Student: The target is a DUF6933 domain-containing protein from Paenibacillus: MEPARKRFKLLVIHKRYLKPTRMKGLTHMLLIKATKDTLKDLHINPEPVLETDLFFSWHVNIFTLYRKKNYVFMNDLSRLSLTISGIRSNQANRLQEIFITNLMRYLTLEDIPEKLIEFYIKNCNEMVITKTDNRSVRSTLNEIMMIMKSLEYNKDGFEDQDHRHKWNNRIIYKPIDYKEPIDVFIKELTDRYKNKG

The starting binder is a nanobody: EVQLVESGGGVVQPGGSLRLSCAASGSISRLSIMAWYRQAPGKQRELVALIRSAGSTDSADSVKGRFTISRVNAKDTVYLQMNSLRPEDTALYYCYMAQLVGFDVLYYWGQGTLVTVSS

The two are predicted to dock like this:
Amino acid sequence: MEPARKRFKLLVIHKRYLKPTRMKGLTHMLLIKATKDTLKDLHINPEPVLETDLFFSWHVNIFTLYRKKNYVFMNDLSRLSLTISGIRSNQANRLQEIFITNLMRYLTLEDIPEKLIEFYIKNCNEMVITKTDNRSVRSTLNEIMMIMKSLEYNKDGFEDQDHRHKWNNRIIYKPIDYKEPIDVFIKELTDRYKNKG
Amino acid sequence: EVQLVESGGGVVQPGGSLRLSCAASGSISRLSIMAWYRQAPGKQRELVALIRSAGSTDSADSVKGRFTISRVNAKDTVYLQMNSLRPEDTALYYCYMAQLVGFDVLYYWGQGTLVTVSS
Repeated sequence: MEPARKRFKLLVIHKRYLKPTRMKGLTHMLLIKATKDTLKDLHINPEPVLETDLFFSWHVNIFTLYRKKNYVFMNDLSRLSLTISGIRSNQANRLQEIFITNLMRYLTLEDIPEKLIEFYIKNCNEMVITKTDNRSVRSTLNEIMMIMKSLEYNKDGFEDQDHRHKWNNRIIYKPIDYKEPIDVFIKELTDRYKNKG
Repeated sequence: EVQLVESGGGVVQPGGSLRLSCAASGSISRLSIMAWYRQAPGKQRELVALIRSAGSTDSADSVKGRFTISRVNAKDTVYLQMNSLRPEDTALYYCYMAQLVGFDVLYYWGQGTLVTVSS
């Protein structure tokens, strides 16, 4: 009945797109703002960051869900979230690929045009892992974690991560004026695409 | 399918209380968000309070401390307890629900119940 899920070809996220560049006008950094527990699990020290773009910044925390380790990422601007299982300790060098692959899968599920998805991804050419900031984003991240834990406790699980992401990204929060995170993300993505230089 | 029916609206004096009810009928998922919105004449519809499937709640700053949302899952009913009512709370109050059904998130609105706060 359901057609096979499309696999993103990692060729769209070719190593050349992932190579660091020093030219500010060509790419943006993907900034991952990790909690202390997440930094410990990845076995990394955070890098200092002077300038951030909230649309390309994501907070991340680690937690246990259904007896499995999960990383939950939340976009600083839109509160869009992704929950990813199966990331092993010390996999910081693969984190960018894993995150981008899961993000592309979800955005495709939301029927976002491929050209817009590619626009976002090409601005994620370099990943930098730093400390958490912004109490509002951290509070919202904690809230979705508690919601997921509560659903686990009540045995109200999802069939897969695709269903979880569809639901989670329609939970509304005060810091985004009670809009759905997916709508906020799409609006910002569309606006930036129209204004790309 | 899901239908939402509001009740409990009416006329009340400033400082008074009302309790709005919204009964949901049909196939109700435990993966649901229920909320109350309101729309005063000439204004945009605004969120008043929400309750998530996990039980967490939130409310607009303008009603915080005065309005309380609650949910009774066994009756598929959400309530809005409105205390210390003010004339600016006068509006048509709408029940709202979003739920996950299969792969889709579906959205439902009630018809609204009128609350008038006047001396």

How does it sit, numbering each chain sequentially?

Tutor: Every structure and binding effect here is computed rather than measured. The binder's CDR1 lies against target Leu151, Asp156, Phe158, Trp167 and Ile171. CDR2 runs from target Glu143 and Ile147 to the loop carrying Ile172 and Tyr178, with framework residues alongside. CDR3 covers target Phe158 and the helix bearing Trp167, and reaches Glu180.

Student: The first round mutates the binder with S32Q, Y96A and L100F. How does it fare against the start?

Tutor: It is predicted to fare worse, with no reliable pose. In the parent sequence, CDR1 Ser32 grazes target Trp167, while in CDR3 Tyr96 makes no lasting contact and Leu100 rests on target Phe158 and Trp167. Larger side chains may crowd that patch, but no mutation is isolated.

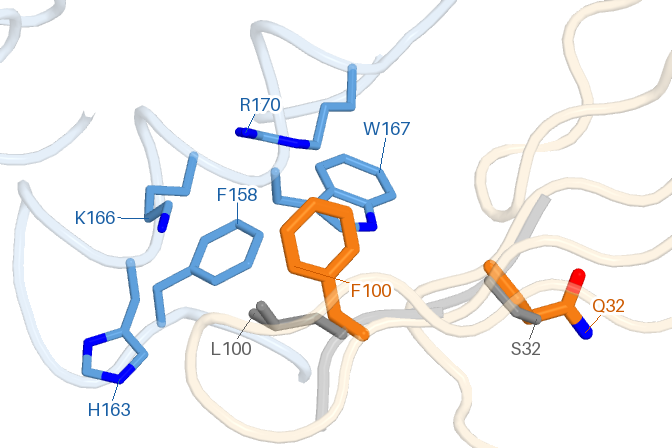
L100F and S32Q near target Phe158 and Trp167, with old side chains gray, new ones orange and target residues blue. These views use one predicted model apiece and draw its polar contacts as dashes; only those that persist from model to model count as bonds in the text.

Student: Would you keep or drop L50I with Q99D?

Tutor: Drop it; predicted binding suffers and the placement becomes uncertain. Binder Leu50 lies against target Ile172 and Tyr178, and Gln99 brushes Trp167. Either the altered branching or the new charge could be responsible.

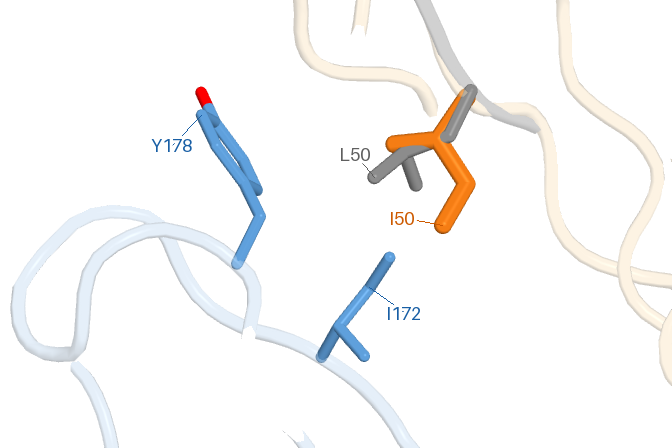
L50I, overlaid on the parent pose, beside target Ile172 and Tyr178.

Student: Do S32L and R52L reduce binding?

Tutor: Yes, they are predicted to, and no dependable pose emerges. Binder Arg52 forms a salt bridge with target Glu143, touches Ile171 and hydrogen-bonds to the Ile172 backbone. Leucine cannot make those polar contacts, though Leu32 may also contribute.

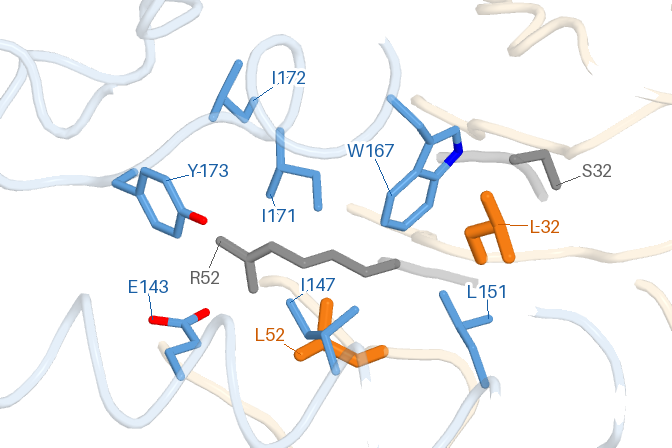
R52L and S32L near target Glu143, Trp167 and Ile172.

Student: Would S32N with Y96R mature affinity?

Tutor: No, predicted affinity erodes, again without a settled pose. Neither original residue makes much contact, so the interface offers little explanation. The starting sequence remains the parent.

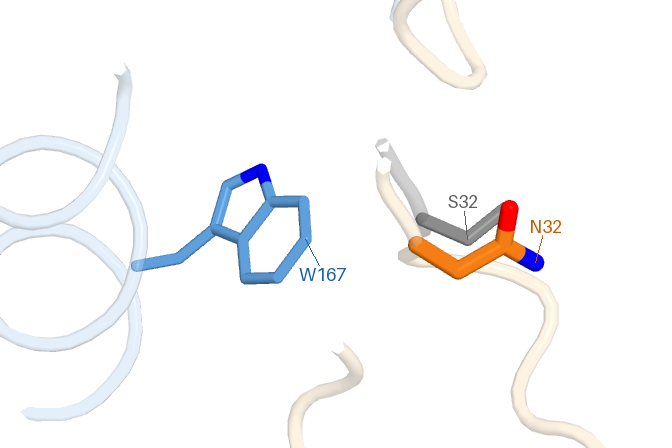
S32N beside target Trp167.

Student: How does A98S, in CDR3, compare?

Tutor: It fares far better in the prediction and enters the parent sequence. Alanine and serine both just graze target Trp167, so contacts don't explain the gain. The hydroxyl might steady the binder's loop.

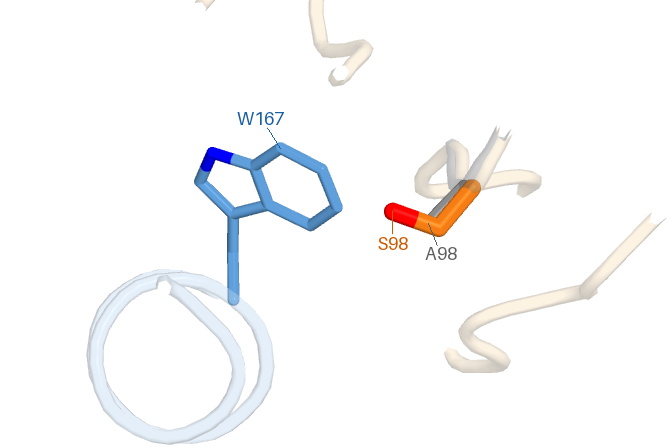
A98S beside target Trp167.

Student: Keep or drop R30S with I33D, in CDR1?

Tutor: Keep both; modelled binding improves. Binder Ser30 replaces a salt bridge to target Asp156 with a hydrogen bond. Asp33 retains target Trp167 but gives up Ile171, while binder Arg52 gains target Ile147. The credit cannot be divided.

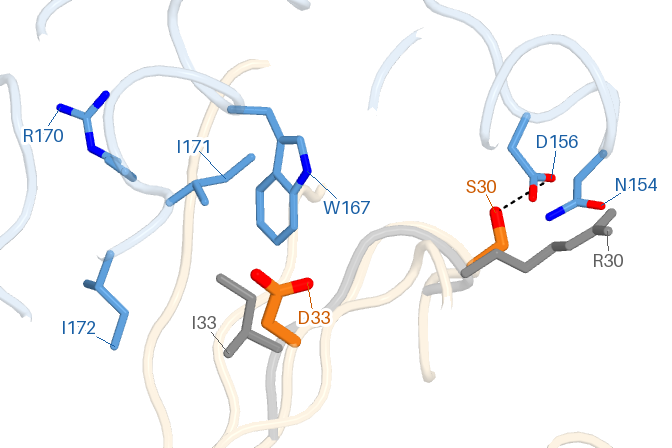
I33D and R30S near target Asp156, Trp167 and Ile171.

Student: Do R52V and F103Q weaken binding?

Tutor: Yes, greatly in the prediction, and the pose changes. Binder Val52 keeps target Ile147 but loses the Glu143 salt bridge and Ile172 hydrogen bond. In CDR3, Gln103 loses phenylalanine's contact with target His163. Either loss could loosen the fit.

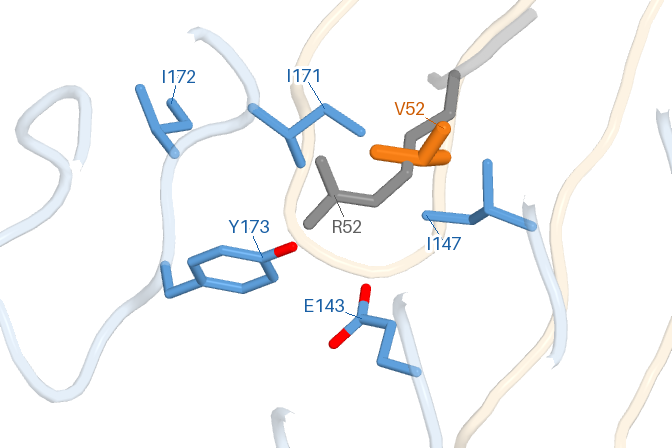
R52V near target Glu143, Ile147 and Ile172.

Student: Is S98L an affinity-maturing mutation?

Tutor: No, predicted affinity falls sharply. Binder Leu98 presses on target Trp167 and Arg170, where serine only skims Trp167. Despite the added contact, this position seems to want something small.

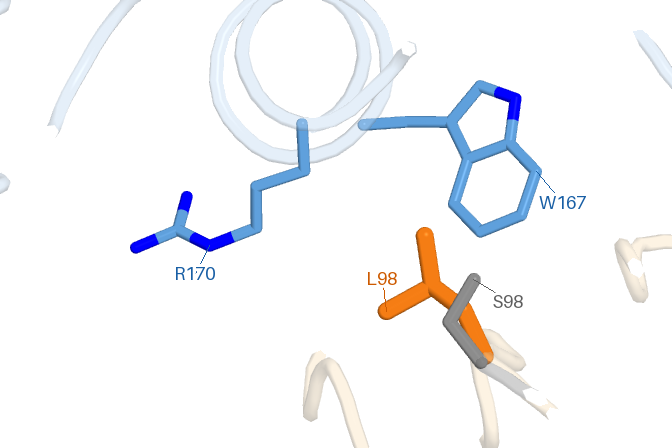
S98L beside target Trp167 and Arg170.

Student: How does Y107K, in CDR3, fare?

Tutor: About equally, by prediction, so the parent stays. Tyrosine's packing and hydrogen bond with target Glu180 give way to a salt bridge, apparently an even trade.

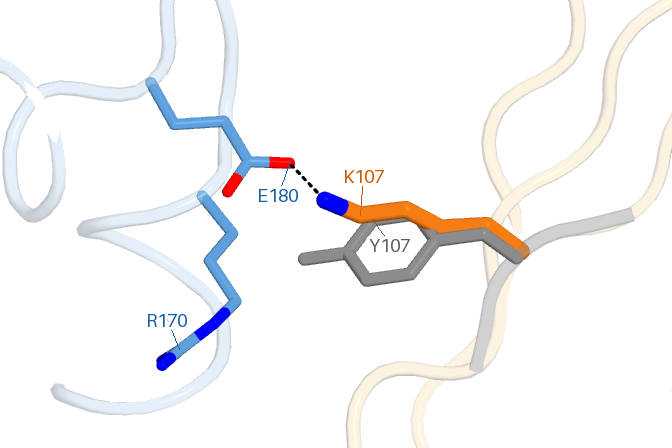
Y107K near target Arg170 and Glu180.

Student: Would you keep L100D with Y107F?

Tutor: Drop it; predicted binding suffers badly, with no trustworthy pose. Binder Asp100 would put a charge against target Phe158 and Trp167, and Phe107 lacks the hydroxyl that bonds to Glu180. Both are plausible costs.

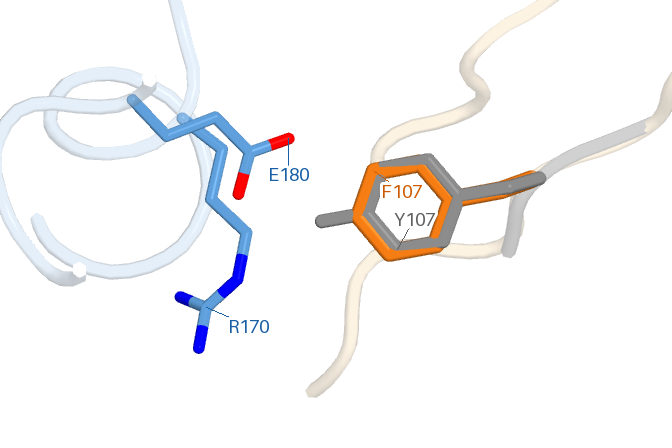
Y107F, overlaid on the parent pose, near target Arg170 and Glu180.

Student: Do D33N and F103R reduce binding?

Tutor: Yes, a large reduction is predicted. Binder Asn33 still touches target Trp167, and Arg103 keeps His163 while adding salt bridges to Asp160 and Asp162. Binder Ser56 gains a hydrogen bond to target Glu143, but Arg52 leaves Ile147. The new polar contacts may not repay losing the acid or the aromatic ring.

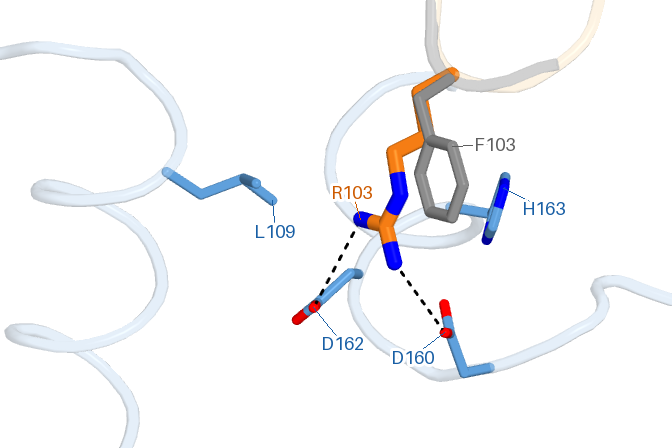
F103R near target Asp160, Asp162 and His163.

Student: Would A54M with L100I mature affinity?

Tutor: No, computed affinity erodes steeply. In CDR2, Met54 keeps target Ile147 but swaps alanine's backbone hydrogen bond to Ser150 for packing. Binder Ile100 touches the same aromatic pair as leucine. Methionine's length or isoleucine's shape may fit poorly.

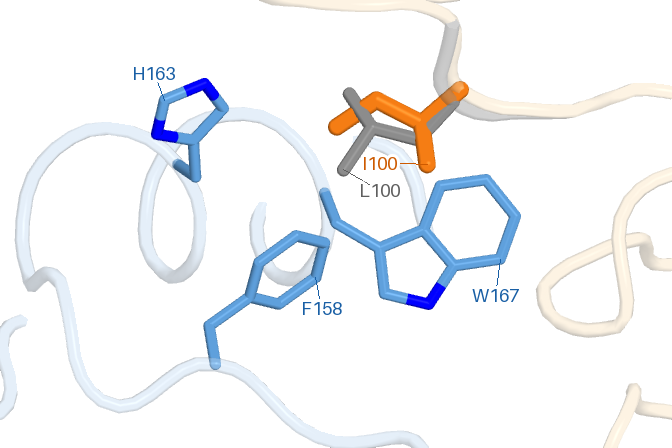
L100I near target Phe158, His163 and Trp167.

Student: How do D33S and A54L fare?

Tutor: Far worse, in the prediction. Binder Ser33 scarcely reaches target Trp167. Leu54 spreads over target Ile147, Ser150 and Leu151 but loses the backbone bond, and binder Arg52 leaves Ile147. Both replacements of Asp33 accompany large losses, suggesting it matters, though neither comes alone.

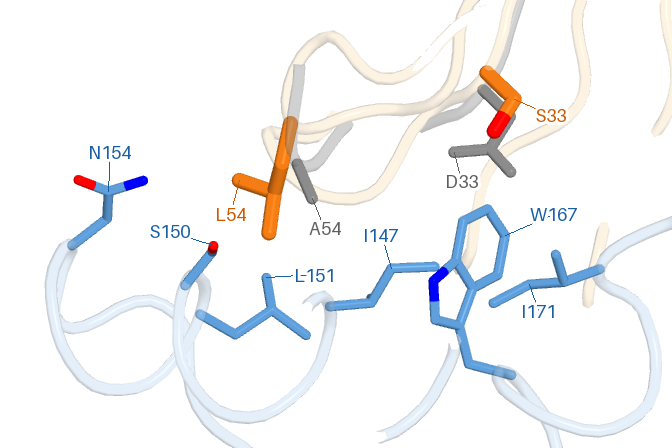
A54L and D33S near target Ile147, Ser150, Leu151 and Trp167.

Student: Keep or drop L31I, in CDR1?

Tutor: Either way; predicted binding hardly shifts, and the parent stands. Binder Ile31 holds target Phe158 and trades Leu151 for Trp167, which binder Ser98 now also rests against. One hydrophobic contact seems to replace another.

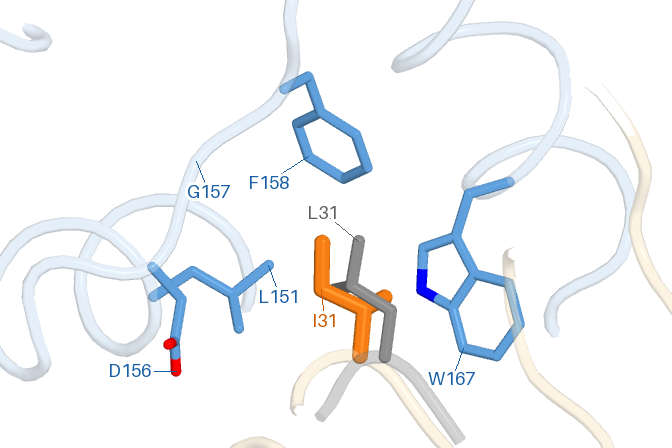
L31I near target Leu151, Phe158 and Trp167.

Student: Do L31I, A54V and Y107K together reduce binding?

Tutor: No, they increase predicted binding, and all three join the parent sequence. Binder Ile31 and Ser98 meet target Trp167, and Lys107 pairs with Glu180. Val54 loses the backbone bond but covers target Ile147, Ser150 and Leu151, the residue Ile31 vacates. Since the other two are neutral alone, valine or this complementary arrangement probably supplies the gain.

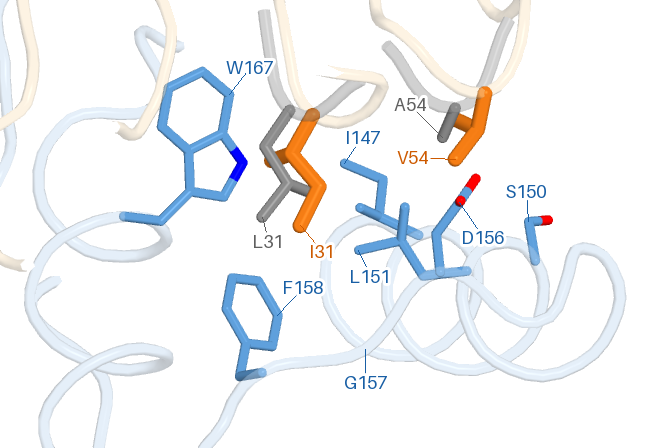
L31I and A54V near target Ile147, Leu151, Phe158 and Trp167.

Student: Would S30H with V54L mature affinity?

Tutor: No, predicted affinity declines. Binder His30 touches target Asp156 without serine's hydrogen bond, Leu54 loses target Ile147, and binder Phe103 loses a contact with target Leu109. Leucine may be too long here, though histidine could share the blame.

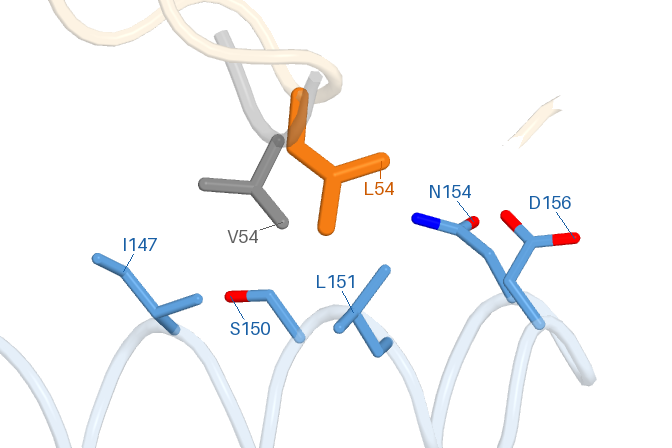
V54L near target Ile147, Ser150 and Leu151.

Student: How does S53N, in CDR2, compare?

Tutor: About equally in the prediction, so serine stays. Binder Asn53 brushes target Asp156 as well as Leu151, while binder Ser30 loses its hydrogen bond to Asp156. That bond therefore looks dispensable.

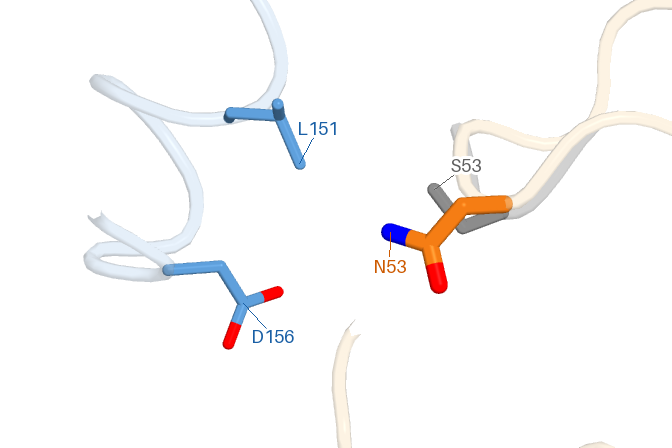
S53N near target Leu151 and Asp156.

Student: Would you keep K107R?

Tutor: Either way; expected binding holds, and lysine remains. Arginine preserves the salt bridge to target Glu180 but brings its positive charge near target Arg170, without apparent cost.

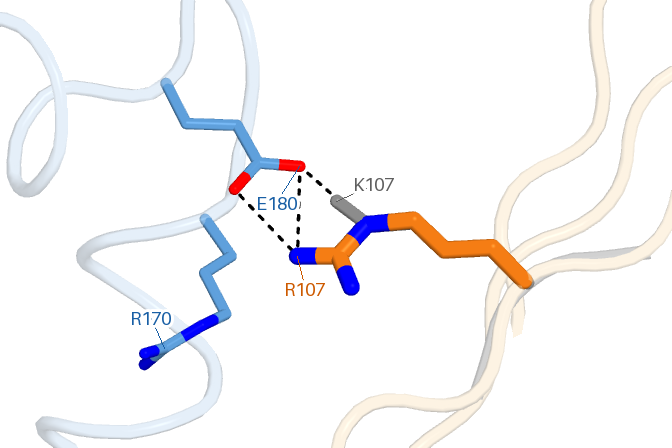
K107R near target Arg170 and Glu180.

Student: Which design is best overall?

Tutor: The one carrying R30S, L31I, I33D, A54V, A98S and Y107K, which has a confidently modelled interface and is predicted to bind far better than the start: EVQLVESGGGVVQPGGSLRLSCAASGSISSISDMAWYRQAPGKQRELVALIRSVGSTDSADSVKGRFTISRVNAKDTVYLQMNSLRPEDTALYYCYMSQLVGFDVLKYWGQGTLVTVSS

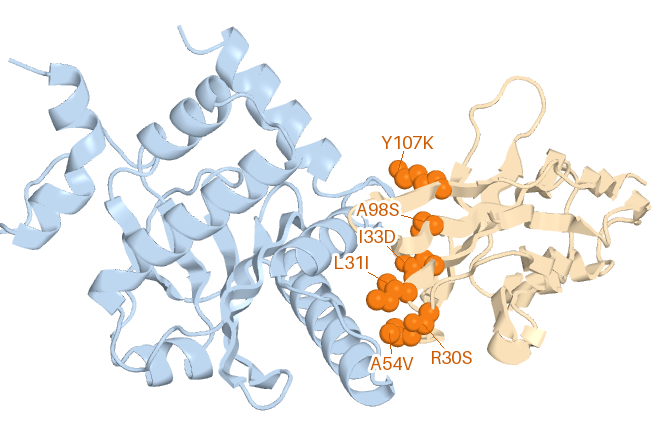
The final complex, with the target pale blue, the binder pale orange and mutated side chains as orange spheres.

Student: What does this target want from a binder?

Tutor: The predictions favor hydrophobic cover for target Phe158 and Trp167, from binder Ile31, Leu100 and Val105, with Asp33 and a small serine at 98 alongside. Binder Phe103 sits against target Leu109, Asp162 and His163.

In CDR2, they favor Arg52 linking target Glu143 to the Ile172 backbone, and a compact valine at 54 over Ile147, Ser150 and Leu151. Binder Leu47, Leu50, Asp58, Ser59 and Asp61 hold the target loop bearing Lys174 and Tyr178, though their individual worth is unresolved. Tyrosine, lysine or arginine at 107 can each partner target Glu180.

The clearest thing to avoid is bulk at binder position 98. Evidence from combined mutations also argues against long side chains at 54, enlarging Ser32, and replacing Asp33, Arg52, Leu100 or Phe103. Extra contacts or salt bridges alone do not ensure better predicted binding.